# Nanobody design against Francisella phosphopantetheine adenylyltransferase

The target was phosphopantetheine adenylyltransferase from Francisella tularensis subsp. novicida.

Target sequence: MNKIAIYPGTFDPITNGHVDLVERALNIFDEIVVAVSTAYGKNTLFDIRIREQMIKEVFKDNQRVKVVSFQGLLVDTAVKHNACAIVRGLRAVSDFDYEFQMSSMNNKLNSDIQTIFLTPSEKFSCISSTLVRAVAIHNYKRVDEFVPECVFREIKLKYSKE

Starting nanobody, numbered sequentially rather than by an antibody scheme: QVQLQESGGGLVQAGESLRLSCAASGGTLSDYQNGWFRQAPGKEREFVASIGGLSDSTYAMDFVKGRFTISRDNSKNTLYLQMNSLKPEDTAVYYCAALKAPLSDLQPGGLVYWGQGTQVTVSS

A model of the two together, with the target as the first chain:
């Protein structure tokens, strides 16, 4: 039986923490659909096309990872891509109430789809897109340890022109 | 809103140690990812070290690795930076930061709450 999970997020940008979570999810599921939110009407550091492109580059050699964008209900995207589960990361205690409410709502919308929470591995628990953006604004060269190489190149392009 | 207050800065000689504190009020530090940044005169603010919210896993940049240790005491709602083997190039204003992710990482954004900074001066 082929078990597919969907991993949704803004990925602005994708970090080594997100990559770790995908790799850990692949120990549970046969395939992961990384679903990039368009974040319609919101300001992001990178446009949806660039965010999606970076993620596709990160996973270009992994046939078990598919990258898509989405704008509607997450459960509808999950059904479209034959996912049986939603994978989310928990980063802080403050995330739990919101993530639990969203999990319950998604299950009410489609009871066949469960949300599975993964905590970050210890190595990556200190990395987040919020940290990457905060560091990059001040000194973009310091983010190279937190992000995949293609992401670092995009950050360098954005900030090196001044 | 969480409010951050640094203390423990001062003038020290090269090779000495100093411990910075960052007391939080109006919020709980472990609800956030926390970090230390520094800004030397005429330079950009730079990231030094961070500690996770759900776990106490830490990261320190290579230029301070082995010399600086970030830690958090949740019972005192206080973040620390232990700075050993200080060098003149460590001279800077040190800032405590609490990083609030957006309500969900399905949404863009996020906020950084900064302290006022504490001066560390290392003379040779």
């Amino acid at each position: 039986m082929n078990k597919i999970a969907i991993y949704p997020g803004t990925f602005d940008p994708i970090t080594n923490g997100h990559v770790d979570l995908v790799e850990r999810a692949l120990n549970i599921f046969d395939e992961i659909v990384v679903a990039v939110s368009t974040a319609y009407g919101k300001n992001t550091l990178f446009d949806i096309r660039i965010r999606e492109q970076m993620i596709k580059e990160v996973f270009k050699d992994n046939q078990r990872v598919k990258v898509v964008s989405f704008q509607g209900l997450l459960v509808d995207t999950a059904v479209k891509h034959n996912a049986c589960a939603i994978v989310r990361g928990l980063r802080a205690v403050s995330d739990f109430d919101y993530e639990f409410q969203m999990s319950s709502m998604n299950n009410k919308l489609n009871s066949d789809i469960q949300t599975i929470f993964l905590t970050p591995s210890e190595k990556f628990s200190c990395i987040s897109s919020t940290l990457v953006r905060a560091v990059a604004i001040h000194n973009y060269k310091r983010v190279d340890e937190f992000v995949p190489e293609c992401v670092f190149r995009e950050i360098k392009l954005k900030y090196s022109k001044e | 809103q969480v409010q951050l207050q640094e203390s423990g800065g001062g003038l020290v000689q090269a090779g000495e140690s100093l411990r910075l504190s960052c007391a939080a009020s109006g919020g709980t530090l472990s609800d956030y990812q926390n970090g230390w940044f520094r800004q030397a005169p005429g330079k950009e603010r730079e990231f030094v070290a961070s500690i996770g919210g759900l776990s106490d896993s830490t990261y320190a940049m290579d230029f301070v690795k082995g010399r600086f240790t970030i830690s958090r005491d949740n019972s005192k709602n206080t973040l620390y930076l232990q700075m050993n083997s200080l060098k003149p190039e460590d001279t800077a204003v040190y800032y405590c930061a609490a990083l609030k992710a957006p309500l969900s990482d399905l949404q863009p954004g996020g906020l950084v709450y900064w302290g006022q900074g504490t001066q560390v001066t290392v003379s040779s």

All structures and binding outcomes described here were computational predictions, and none was measured.

## 1. G109N + G110Y

Changing two adjacent CDR3 glycines, G109N + G110Y, gave a variant that ranked far worse than the starting design. The backbone of G109 had made a hydrogen bond to target R133, while G110 had only grazed target T130 and R133. The variant could not be placed reliably on the target, so its contacts were unknown. Glycine allows turns that other residues strain to make, and the loop may have needed that freedom. The starting sequence remained the working design.

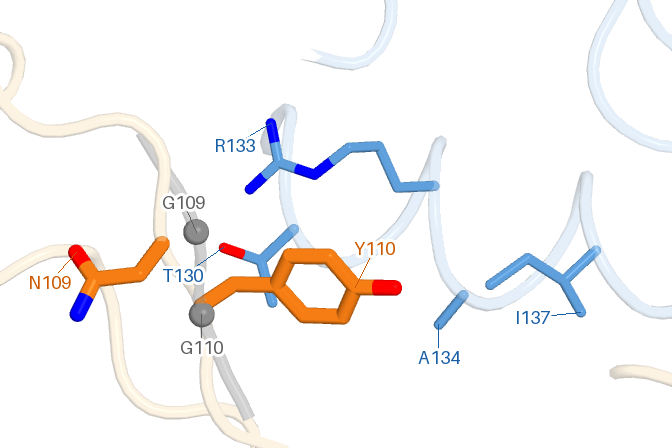
G109N + G110Y near target T130, R133, A134 and I137, with old side chains in gray, new ones in orange and target residues in blue. Only one of the repeated predictions is pictured each time, with dashes for its possible hydrogen bonds; the text goes by what most predictions agree on, which may be fewer bonds.

## 2. G109S

G109S ranked worse than the working design and was dropped. No dependable binding arrangement emerged to show whether the backbone hydrogen bond to target R133 survived. That even serine was unfavorable suggested that this position had little room for a side chain, or needed a backbone shape peculiar to glycine.

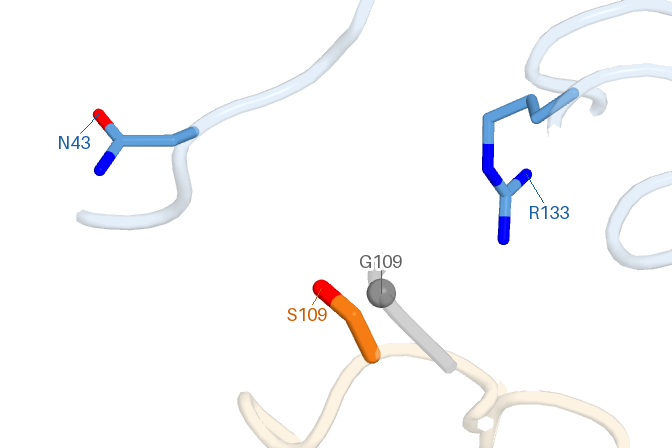
G109S beside target N43 and R133.

## 3. A101G

The CDR3 change A101G also ranked worse and was not kept. The alanine had been in marginal contact with target R91 and T130, and without it the binder's placement became uncertain. Removing the methyl group may have loosened the loop as well as giving up that slight contact.

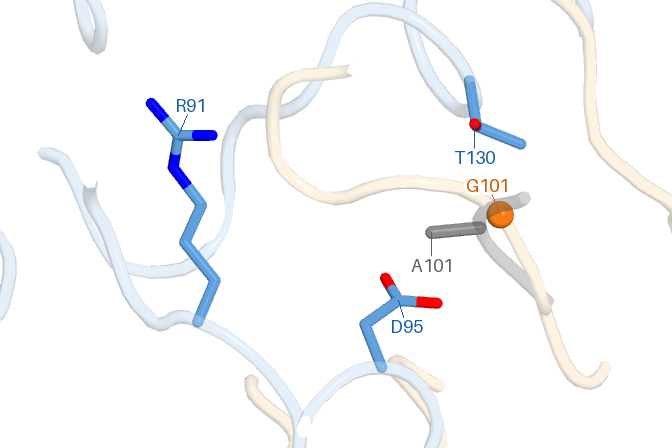
A101G with target R91, D95 and T130.

## 4. L99T + L106P

With L99T + L106P in CDR3, the variant ranked far worse, and the working design stood. L99 had rested against target T130 and L131. L106 had nestled against target P8, G9 and R88, with a backbone hydrogen bond to target T10. The new complex was too uncertain to interpret. Both changes reduced hydrophobic bulk, and proline also removes a backbone hydrogen bond donor, so either could have been responsible.

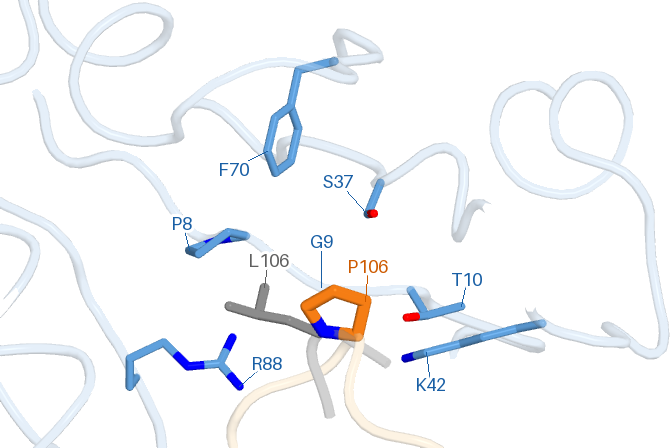
L106P among target residues including P8, G9, T10 and R88.

## 5. L99P + K100I

L99P + K100I ranked far worse and was discarded. Of these CDR3 neighbors, L99 had lain against target T130 and L131, whereas K100 had only brushed target T130. The prediction gave no trustworthy contacts for their replacements. The pair combined a backbone restriction with the loss of a charge, and this step could not separate the effects.

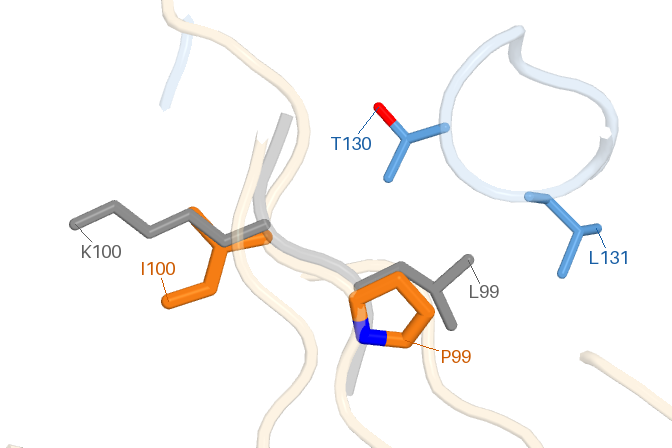
L99P + K100I next to target T130 and L131.

## 6. D105T

D105T, in the middle of CDR3, ranked worse, so the aspartate stayed. D105 had formed a salt bridge with target R88 and used its backbone to hydrogen bond with target T10, although it also sat near the negative charge of target E99. The threonine variant had no well-defined placement. Any relief from repulsion was perhaps outweighed by the lost salt bridge, or by the effect of a branched side chain on loop shape.

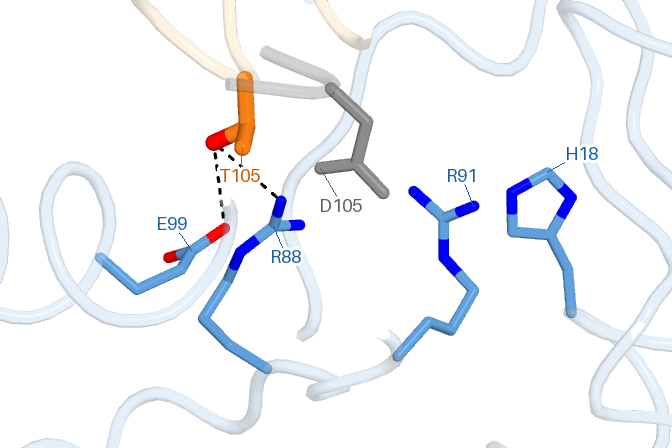
D105T with target H18, R88, R91 and E99.

## 7. L99P

On its own, L99P ranked far worse and was rejected. The leucine's contact with target T130 and L131 again gave way to an unreliable complex. Proline was therefore enough for a large setback without the K100I of step 5, probably because it removed hydrophobic contact, distorted the base of CDR3, or both.

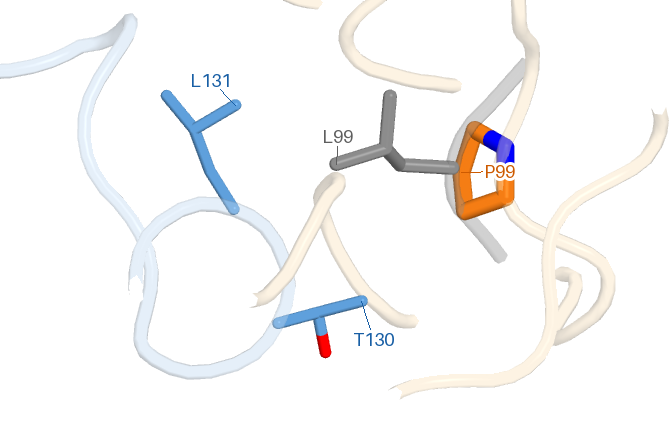
L99P near target T130 and L131, with the variant overlaid on the earlier design's pose.

## 8. Y59E + L106Y

The combination Y59E + L106Y ranked far worse, leaving the working design unchanged. In CDR2, Y59 had contacted target C126 and F146 and hydrogen bonded to target E145. In CDR3, L106 had fitted against target P8, G9 and R88. Glutamate could have been repelled by target E145, and tyrosine could have been too large for the leucine's site, but there was no credible model of the complex to support either explanation.

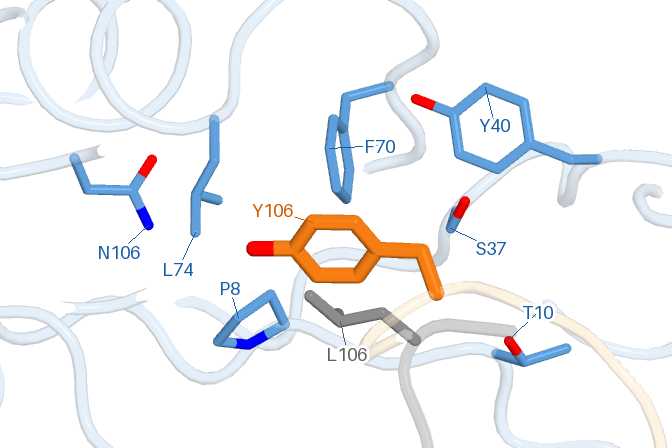
L106Y among target residues including P8, T10, Y40, F70 and L74.

## 9. L103P + Q107F

L103P + Q107F, both in CDR3, ranked better and became the working design. P103 kept the contact that leucine had made with target Y98. Position 107 exchanged a backbone hydrogen bond to target T10 for packing between its new phenyl ring and target Y40, while binder P108 lost contact with target K42. Aromatic packing and a stiffer loop were both plausible benefits, but neither change was tested alone.

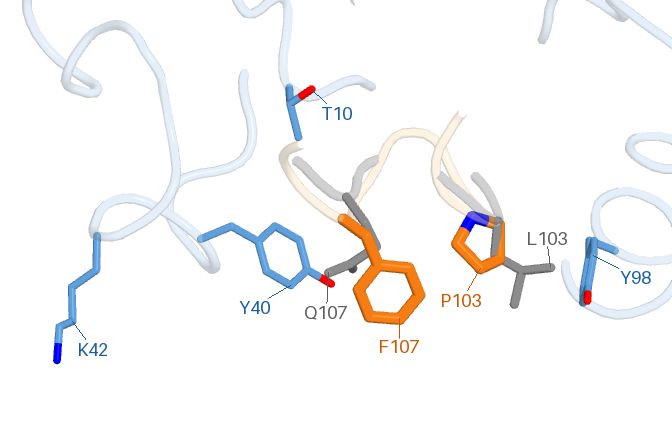
L103P + Q107F with target T10, Y40, K42 and Y98.

## 10. L54N

The ranking was essentially unchanged by L54N in CDR2, and the leucine was retained. L54 had leaned on target A92 and V93, whereas asparagine made only glancing contact with target A92. This hydrophobic patch apparently contributed little to predicted binding.

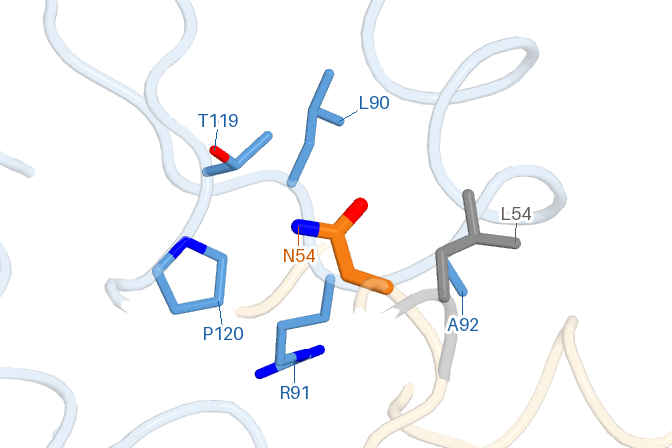
L54N near target L90, R91 and A92, with the old binder overlaid on the new pose.

## 11. S57Y

S57Y ranked about level with the working design and was not carried forward. This CDR2 serine had hydrogen bonded to target S125 and the backbone of target E122. Tyrosine instead lay against target E122 and K123. Elsewhere, binder P108 regained target K42, while binder L54 and W114 lost contact with target V93 and H138, respectively. The gains and losses seemed to cancel.

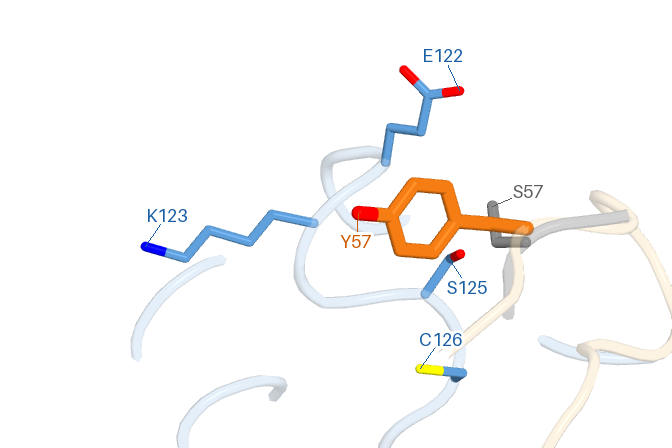
S57Y beside target E122, K123, S125 and C126.

## 12. A101L

A101L ranked better and joined the working design. Where alanine had scarcely reached target R91 and T130, leucine settled against both. Backbone hydrogen bonds also appeared from binder P102 to target R91 and from binder G109 to target T130. Together with the result for glycine in step 3, this suggested a space where a larger nonpolar side chain helped seat CDR3.

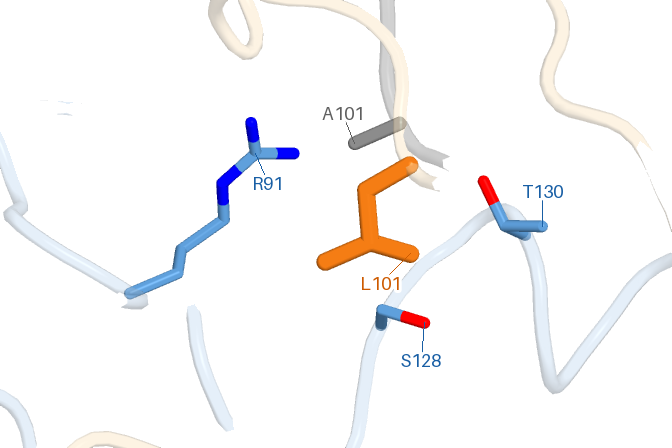
A101L with target R91, S128 and T130.

## 13. S50V

With S50V in CDR2, the design ranked better again, and the change was kept. Serine had only skimmed target C126 and L131, whereas valine made close contact with both, although binder Y59 no longer reached target C126. A compact hydrophobic group probably suited these nonpolar side chains better than a hydroxyl did.

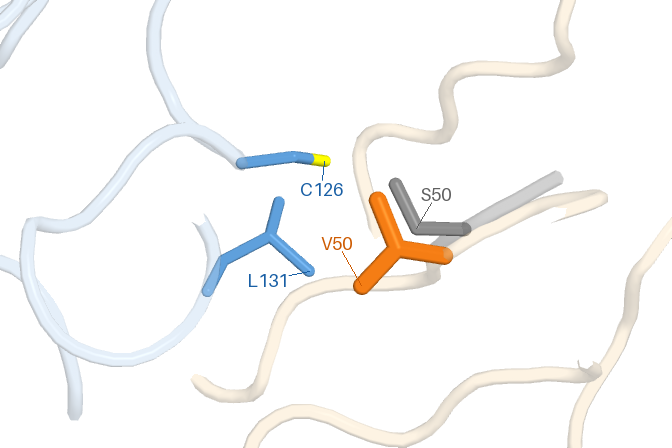
S50V next to target C126 and L131.

## 14. S57Y + P102E

S57Y + P102E ranked far worse and was set aside. Y57 traded the serine's hydrogen bond to target S125 for packing against target E122 and S125. In CDR3, E102 made no consistent contact, losing the proline's backbone hydrogen bond to target R91. Binder G109 lost its hydrogen bonds to target T130 and R133, and binder P108 shifted from target Y40 to A39 and K42. Binder D31 gained a backbone hydrogen bond to target S94.

Since S57Y had been neutral in step 11, suspicion fell on P102E, which may have released a useful loop constraint. However, the working design had changed since then, and P102E was never tested alone.

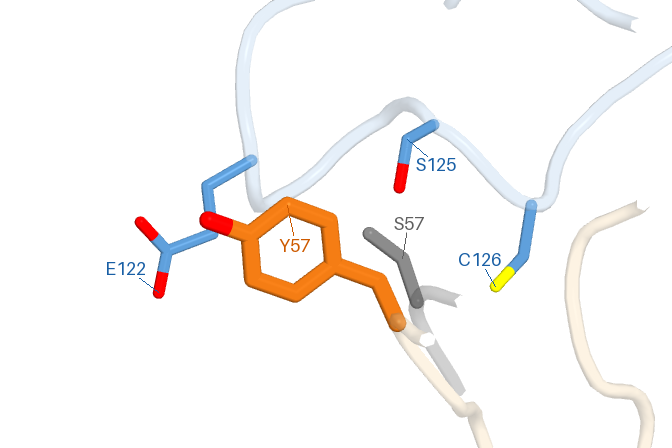
S57Y with target E122, S125 and C126.

## 15. L101D

L101D ranked worse, so the leucine remained. Aspartate replaced its packing with a salt bridge to target R91 and a hydrogen bond to target T130. Binder D105 gained a salt bridge to target R88, and binder P108 picked up target A39 and K42. Against that, binder P102 and D105 lost hydrogen bonds to target R91 and H18, respectively, and binder F107 left target Y40. The new polar contacts apparently did not repay the cost of shielding a charge from water and rearranging the loop.

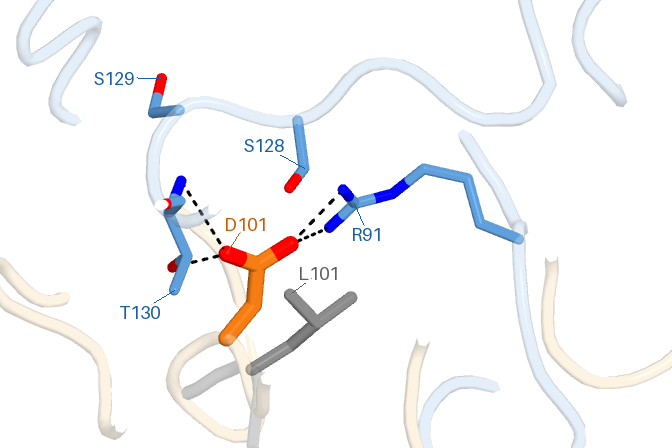
L101D near target R91, S128, S129 and T130.

## Final design and what the predictions favored

The best design carried S50V + A101L + L103P + Q107F. It ranked far better than the start, and its interface was predicted with confidence.

Final sequence: QVQLQESGGGLVQAGESLRLSCAASGGTLSDYQNGWFRQAPGKEREFVAVIGGLSDSTYAMDFVKGRFTISRDNSKNTLYLQMNSLKPEDTAVYYCAALKLPPSDLFPGGLVYWGQGTQVTVSS

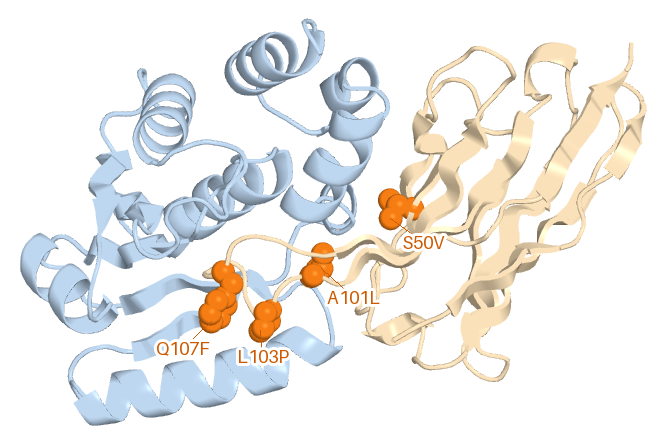
The whole final complex, with the target in pale blue, the binder in pale orange and the side chains of S50V + A101L + L103P + Q107F as orange spheres.

CDR3 carried much of the modelled interface, and the predictions favored nonpolar side chains along it. Binder L99 and L101 covered target R91, T130 and L131, and binder L106 met target P8 and R88. Binder P103 and F107, favored as a pair, engaged the target tyrosines Y98 and Y40 between them. Aspartate was preferred to threonine at binder position 105, while P102 and G109 supplied backbone hydrogen bonds and probably shaped the loop.

Outside CDR3, the predictions favored a small hydrophobic residue at binder position 50, facing target C126 and L131. Binder Y59 engaged target E145 and F146. The framework also contributed, though it was never varied: F37 and F47 met target V135, and E46 formed a salt bridge with target R142. Binder positions 54 and 57 tolerated the single changes tried.

The predictions argued against proline at binder position 99, glycine or aspartate at 101, and replacing G109. Changes to Y59, P102, L106 and G110 also looked risky, although they were tested only in pairs. Overall, predicted binding benefited from filling loose contacts with nonpolar side chains while preserving the turns of CDR3.